# Mutating a minibinder against an E. coli FimD/PapC C-terminal domain

The target is a FimD/PapC C-terminal domain-containing protein from Escherichia coli.

Target sequence: MGNSIDVEKNISSVVPTQGALVRANFDTRIGVRALITVTQGGKPVPFGSLVRENSTGITSMVGDDGQVYLSGAPLPGELLVQWGDGANSRCIAHYVLPKQSLQQAVTVISAVCTHPGS

Starting binder sequence: SLEFKPVVKLTIRYEDGKYRVDFEDEDGEKREFVTSNPADFRFNKDSINLLVRSEDGKQVFFSVDKDGNLEFLIVN

A model of the two together, with the target as the first chain:
Amino acid sequence: MGNSIDVEKNISSVVPTQGALVRANFDTRIGVRALITVTQGGKPVPFGSLVRENSTGITSMVGDDGQVYLSGAPLPGELLVQWGDGANSRCIAHYVLPKQSLQQAVTVISAVCTHPGS
Amino acid sequence: SLEFKPVVKLTIRYEDGKYRVDFEDEDGEKREFVTSNPADFRFNKDSINLLVRSEDGKQVFFSVDKDGNLEFLIVN
């Protein structure tokens, strides 16, 4: 591990002429933010597992209690959760976000992850 | 509880056996997560996904959204 890593983004003011009705929300992002609790066989998927949403390529990682945060999640989606290289170290979770998610800052749901082979 | 905000600055350091993650939100509030346990720290530099877990049950996710803006979500 190196010394330090600085990641900085310059946030500029939102241009008020965006959108059809000028009074559109400033700094409100298009897309859905989801916190998804993912379980396999009734147990949380492992902390630190890699996560990829199939349709968008969005990546994340599994936090404590099986929690996965996705920014820009599609309403229906498919997560590949992986904690190793073998077929027994992966699972697939399908989820559907309710339409109310488009009006929420973060939506909280659960999904069941199953072995990819039938 | 959940707390979400855009991030304007994120610094990750490893010093004296500790991972220190310092960040500042768009309102100028500064926060720090520290852990000496590498199992509580996961960083993917290429996708800019960072996950830090504390022993008191808090965790923070850092991610880049579809528009390239860095953000955090704290789960208590």

None of these binders was made or assayed, so every structure and outcome here is a computed prediction.

## 1. F43Y

The first mutant added a hydroxyl to the binder's Phe43, a strand residue that rested against the target's Ile5. The mutation was predicted to be tolerated, with no real gain, and the starting design remained the template.

Tyr43 still lay against Ile5, but the binder shifted. Its Tyr19 and Asn44 reached the target's Val7 and Met61, respectively, while its Tyr14 lost a backbone hydrogen bond to the target's Asn3. These changes may have roughly cancelled.

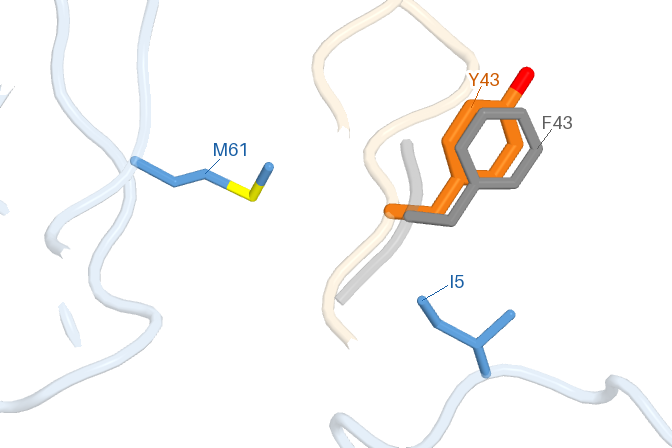
F43Y near the target's Ile5 and Met61, with the old binder overlaid on the new pose, the old side chain in gray, the new one in orange and target residues in blue. The close-ups each come from a single predicted structure, whose polar contacts are dashed; the text goes by what most predictions agree on, which may be fewer bonds.

## 2. Q59M+S63Q

Both mutations fell on one binder strand. Gln59 lay against the target's Gly63 and Asp64, hydrogen bonding to the Asp64 backbone and to Gln67, while Ser63 touched the target's Tyr69. Together, the mutations were expected to reduce affinity sharply and were dropped.

The mutant could not be placed reliably on the target. Methionine lacks glutamine's hydrogen-bonding amide, and a larger residue at 63 might crowd Tyr69, but either or both could have been responsible.

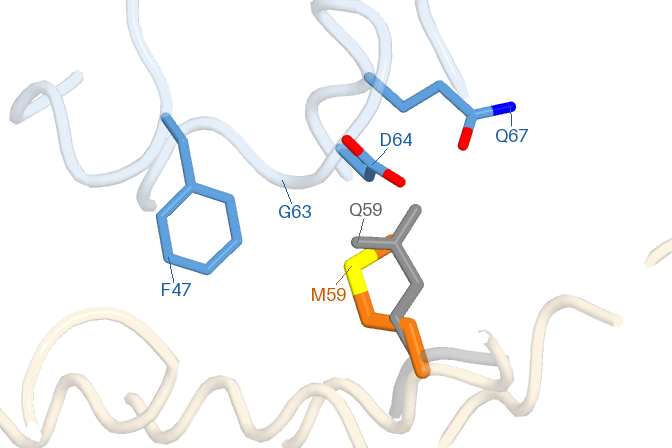
Q59M overlaid on the earlier design's pose, beside the target's Phe47, Gly63, Asp64 and Gln67.

## 3. K66L

The binder's Lys66 sat in a loop and had no lasting contact with the target. Replacing it with leucine was predicted to be advantageous, and this mutant became the template.

Leu66 settled against the target's Gly72, although the binder's Val75 lost touch with the target's Leu35. Glycine leaves the backbone exposed, and a compact nonpolar side chain probably covered that surface better than a flexible, charged lysine.

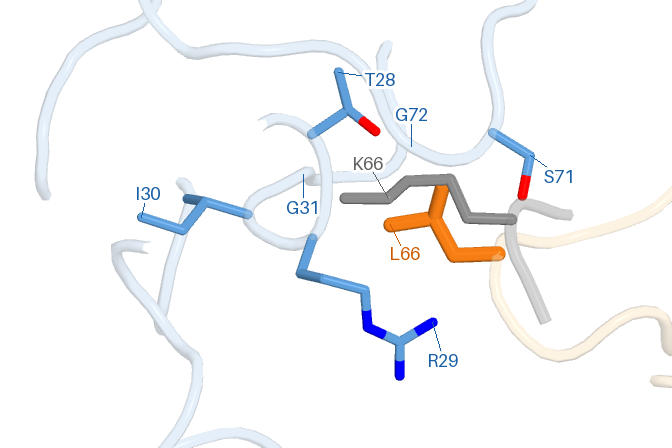
K66L with the target's Thr28 to Gly31, Ser71 and Gly72.

## 4. F61L

Next, leucine replaced the binder's Phe61, whose ring extended from a strand onto the target's Gly63, Gln67 and Tyr69. The prediction was a steep loss of affinity, so the template kept its phenylalanine.

No dependable binding pose emerged. Since leucine is also hydrophobic, the likely problem was size and shape: a broad, flat ring can lie over a glycine and meet a neighbouring tyrosine in a way that a smaller, branched side chain cannot.

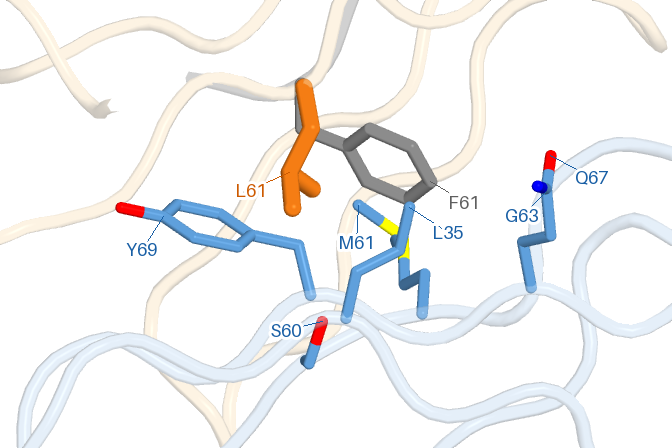
F61L overlaid on the earlier design's pose, among target residues including Leu35, Gly63, Gln67 and Tyr69.

## 5. Y14F+I48K

This mutant altered two binder strands. In the template, Tyr14 touched the target's Met1, and Ile48 had no consistent partner on the target. The pair was expected to enhance affinity substantially, and both mutations were carried forward.

The binder moved into a new pose in which Phe14 only grazed the target's Asn3, Ile5 and Val7, and Lys48 formed no stable contact. These contacts do not explain so large a gain, and neither mutation can be credited individually.

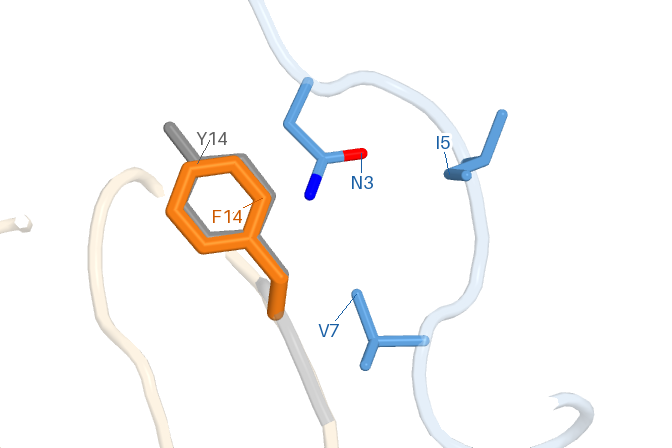
Y14F near the target's Asn3, Ile5 and Val7, with the old binder overlaid on the new pose.

## 6. Q59R

Arginine took the place of the binder's Gln59, which touched the target's Gly63 and hydrogen bonded to Gln67 and the backbone of Asp64. This was predicted to be highly damaging, and the template was unchanged.

A positive charge near Asp64 might look attractive, but the mutant had no reliable pose. The binder's Arg53 already paired with that aspartate, and a second long, charged side chain may have been unable to fit or to reproduce the amide's close hydrogen bonds.

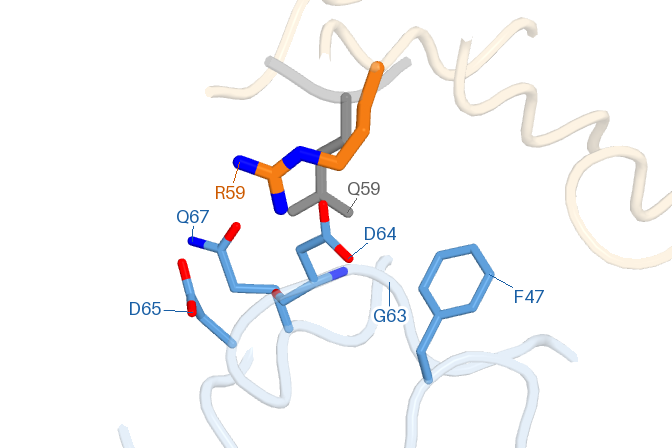
Q59R beside the target's Phe47, Gly63, Asp64, Asp65 and Gln67.

## 7. A39V

The binder's Ala39, a loop residue that only brushed the target's Phe47, was enlarged to valine. Predicted affinity stayed about level, and the mutation was not adopted.

Val39 made the same glancing contact, while the binder's Phe61 slipped away from the target's Leu35. Position 39 was probably too peripheral for the extra carbons to bury useful surface.

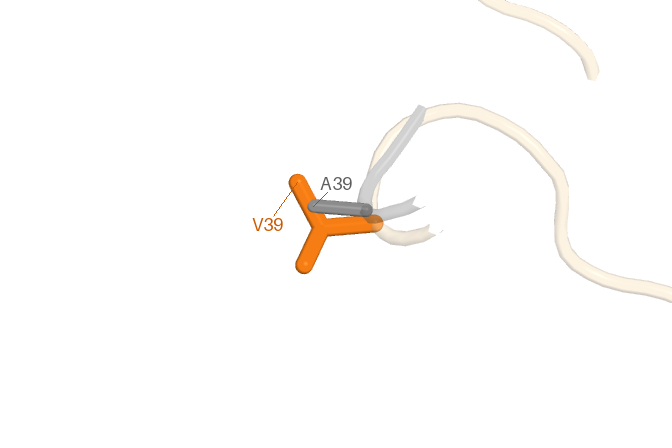
A39V, with no target residue near enough to be drawn.

## 8. L66R

This mutant put arginine at the binder's loop position 66, where leucine lay against the target's Gly72. The mutation was expected to reduce affinity, so leucine stayed.

Arg66 hydrogen bonded to the backbone of the target's Arg29, but the pose shifted and the binder's Asn49 lost its bond to the backbone of the target's Thr59. A new hydrogen bond evidently did not pay for what was given up. With both lysine and arginine faring worse than leucine, this spot seemed to prefer nonpolar packing to a long, positive side chain.

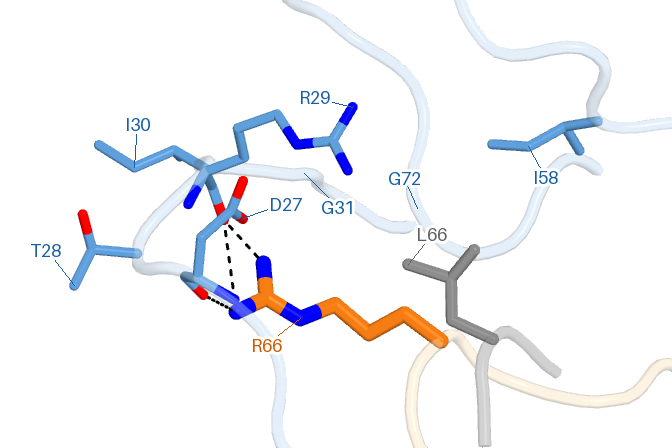
L66R with target residues including Arg29, Gly31 and Gly72.

## 9. F43Y+L70A

Tyrosine returned at binder position 43, this time alongside a shortening of Leu70 to alanine. Neither original strand residue held a persistent target contact in this template. The combination was predicted to be severely damaging and was discarded.

Tyr43 skimmed the target's Met61, which the binder's Asn44 also reached, and Ala70 had no regular contact. Elsewhere, the binder's Asn49 lost a hydrogen bond to the target's Thr59, and its Ser63 left the target's Tyr69. Because F43Y had been tolerated alone, suspicion falls on L70A, perhaps through looser packing within the binder. That earlier mutant used a different template, however, so the cause remained uncertain.

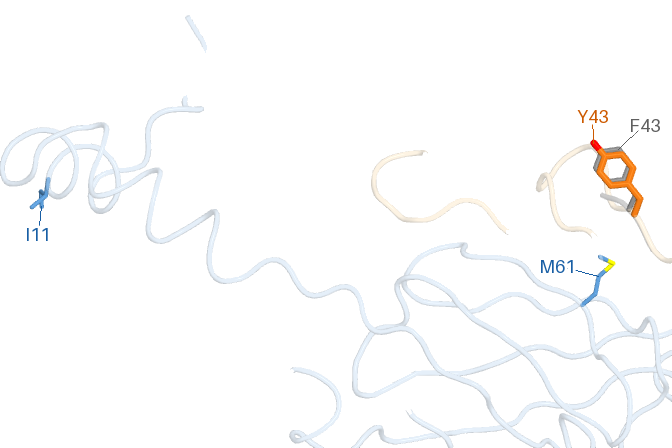
F43Y near the target's Ile11 and Met61.

## 10. F14L+F61L

Two binder phenylalanines became leucines. Phe14 had lightly touched the target's Asn3, Ile5 and Val7, while Phe61 contacted Leu35, Gly63, Gln67 and Tyr69. A large drop in affinity was predicted, and neither mutation was kept.

The mutant had no trustworthy pose. F61L alone had done the same to an earlier template, so losing that ring could account for the result, which revealed little about position 14.

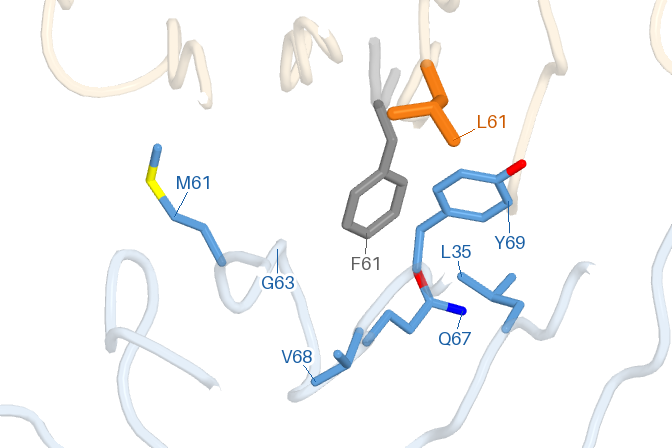
F61L among target residues including Leu35, Gly63, Gln67 and Tyr69.

## 11. R53I

The binder's Arg53 reached from its strand to lie against the target's Phe47 and form a salt bridge with Asp64. Exchanging it for isoleucine was expected to reduce affinity greatly, and the template retained arginine.

No convincing complex was obtained. Arginine can serve both neighbours, offering a long chain and flat tip to the aromatic ring and a positive charge to the aspartate. Isoleucine suits strands well, but it probably lacked both the reach and the charge needed here.

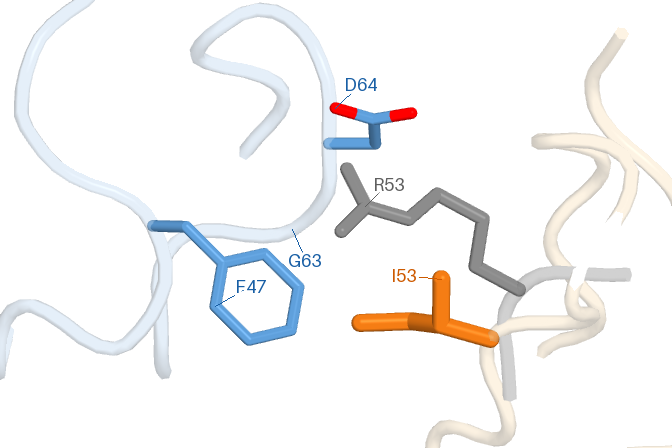
R53I beside the target's Phe47, Gly63 and Asp64.

## 12. D65L

Leucine replaced the binder's Asp65, a strand residue that formed a salt bridge with the target's Arg33. The mutation was predicted to be very damaging and was set aside.

Leu65 made only faint contact with the target's Ser71. As the pose shifted, the binder's Phe4 reached the target's Ala105, but its Phe61 lost the target's Leu35 and Gln67, and its Ser63 lost Tyr69. The salt bridge may therefore have helped hold the whole strand in place. Leucine had been favorable just next door at 66, but that position faced a glycine rather than a charge.

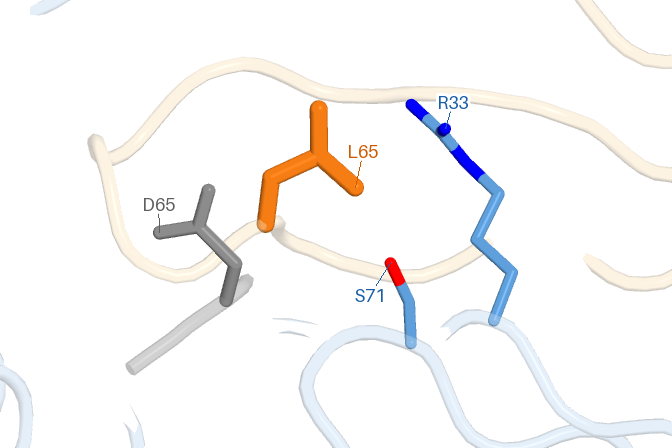
D65L with the target's Arg33 and Ser71.

## 13. D40L+F61M

The binder's Asp40 sat in a loop at the fringe of the target's Phe47, and its Phe61 spanned the target's Leu35, Gly63, Gln67 and Tyr69. Changing them to leucine and methionine, respectively, was expected to reduce affinity markedly. The template stayed as it was.

In the shifted pose, Leu40 still scarcely reached Phe47, and Met61 of the binder retained only Tyr69. A flexible chain seemed a poor substitute for the ring, although D40L may also have contributed.

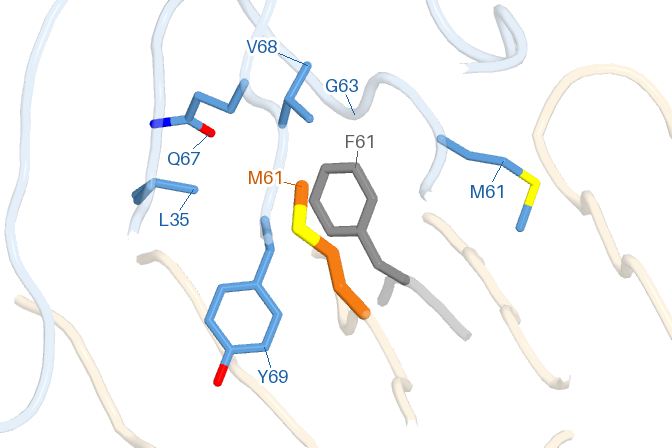
F61M among target residues including Leu35, Gly63, Gln67 and Tyr69.

## 14. F61E+D67L

Here glutamate replaced the binder's Phe61, taking the ring off the target's Leu35, Gly63, Gln67 and Tyr69. Leucine replaced the binder's Asp67, a loop residue with no regular target contact. The pair was predicted to be strongly damaging and was not retained.

The mutant could not be positioned with confidence. Burying a carboxylate where a ring had been would be costly, especially near the target's Asp64, though the effect of D67L could not be separated.

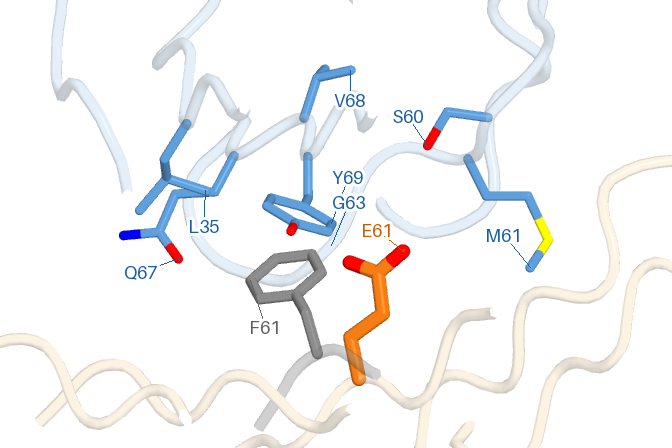
F61E among target residues including Leu35, Gly63, Gln67 and Tyr69.

## 15. F4M+Q59N

Phe4, on the binder's first strand, leaned against the target's Arg33 and Val106. The binder's Gln59 touched the target's Gly63 and hydrogen bonded to Gln67 and the Asp64 backbone. Mutating them to methionine and asparagine was expected to enhance affinity, and the double mutant became the template.

Met4 kept the same partners. Asn59 gave up Gly63 and Gln67 but hydrogen bonded to both the backbone and the side chain of Asp64, while the binder's Phe61 lost the target's Leu35 and Gln67. Unlike methionine or arginine at 59, asparagine preserved a neutral amide, and its shorter reach may have suited Asp64. The gain could still have come from either mutation.

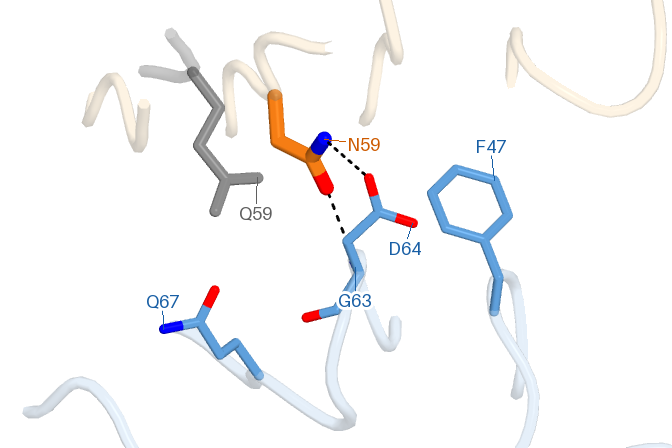
Q59N beside the target's Phe47, Gly63, Asp64 and Gln67.

## 16. L10K+L50Y

The binder's Leu10 lay against the target's Val7 and paired with it through a backbone hydrogen bond. Leu50, on another binder strand, just reached the target's Met61. Lysine and tyrosine at these positions were predicted to be highly damaging together, and both were rejected.

Lys10 had no stable contact, and Tyr50 remained marginal. The binder also lost the contact from Phe43 to the target's Ile5 and hydrogen bonds from Asn49 to Thr59 and from Asn59 to Asp64. New contacts from its Arg42, Asn44 and Phe61 to the target's Phe47, Met61 and Gln67 did not compensate. A charge beside Val7 may have disrupted the strand pairing, but L50Y could share the blame.

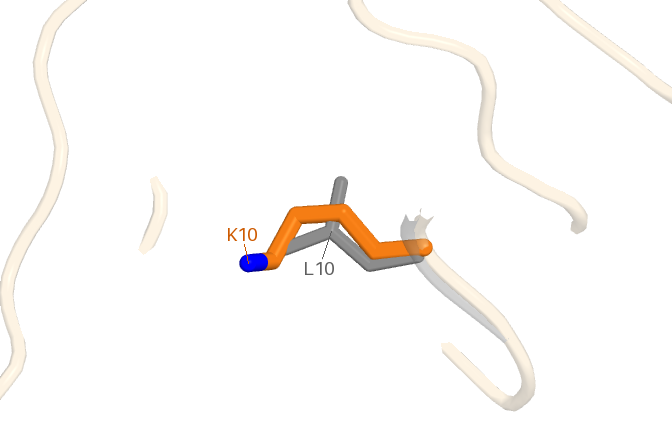
L10K, with the old binder overlaid on the new pose and no target residue near enough to be drawn.

## The resulting design

The best design was mutant 15, which carried F4M+Y14F+I48K+Q59N+K66L. Its interface was modelled with confidence, and its predicted affinity was far better than that of the starting binder.

Final binder sequence: SLEMKPVVKLTIRFEDGKYRVDFEDEDGEKREFVTSNPADFRFNKDSKNLLVRSEDGKNVFFSVDLDGNLEFLIVN

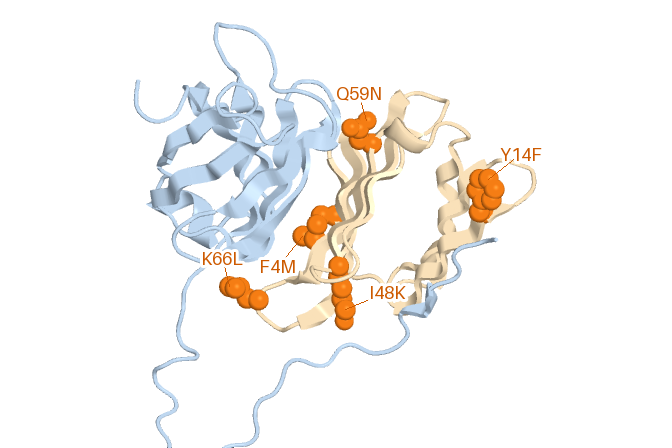
The whole final complex, with the target in pale blue, the binder in pale orange and side chains that differ from the start as orange spheres.

## What this target wants from a binder

The predictions favor an aromatic ring at binder position 61, over the target's Gly63 and Tyr69, flanked by complementary charges: arginine at 53 for the target's Asp64 and Phe47, and aspartate at 65 for its Arg33. A single mutation at any of these positions was predicted to be very damaging. They also favor a neutral amide at 59, beside Asp64, and a nonpolar residue such as leucine at 66, against the target's Gly31 and Gly72.

Other supports in the final model were less directly tested. Binder residues 10 to 13 ran along the target's N-terminal strand, with Leu10 and Leu70 against its Val7 and Phe43 against its Ile5. The binder's Ser47 and Asn49 hydrogen bonded to the target's Thr59, and its Glu71 engaged Arg33, Tyr69 and Ser71. The binder's Leu51 covered the target's Phe47 and Met61, and its Leu2 and Met4 met Val106. Phe14 and Lys48 were favored as a pair, for reasons the contacts left unclear.

The predictions argue against replacing the ring at 61, trading either tested salt bridge for a hydrophobic residue, or putting a long positive side chain at 59 or 66. Mutants that charged position 10 or shortened position 70 also fared poorly, though each carried a second mutation. Modest enlargements at 39 or 43 alone offered no predicted benefit.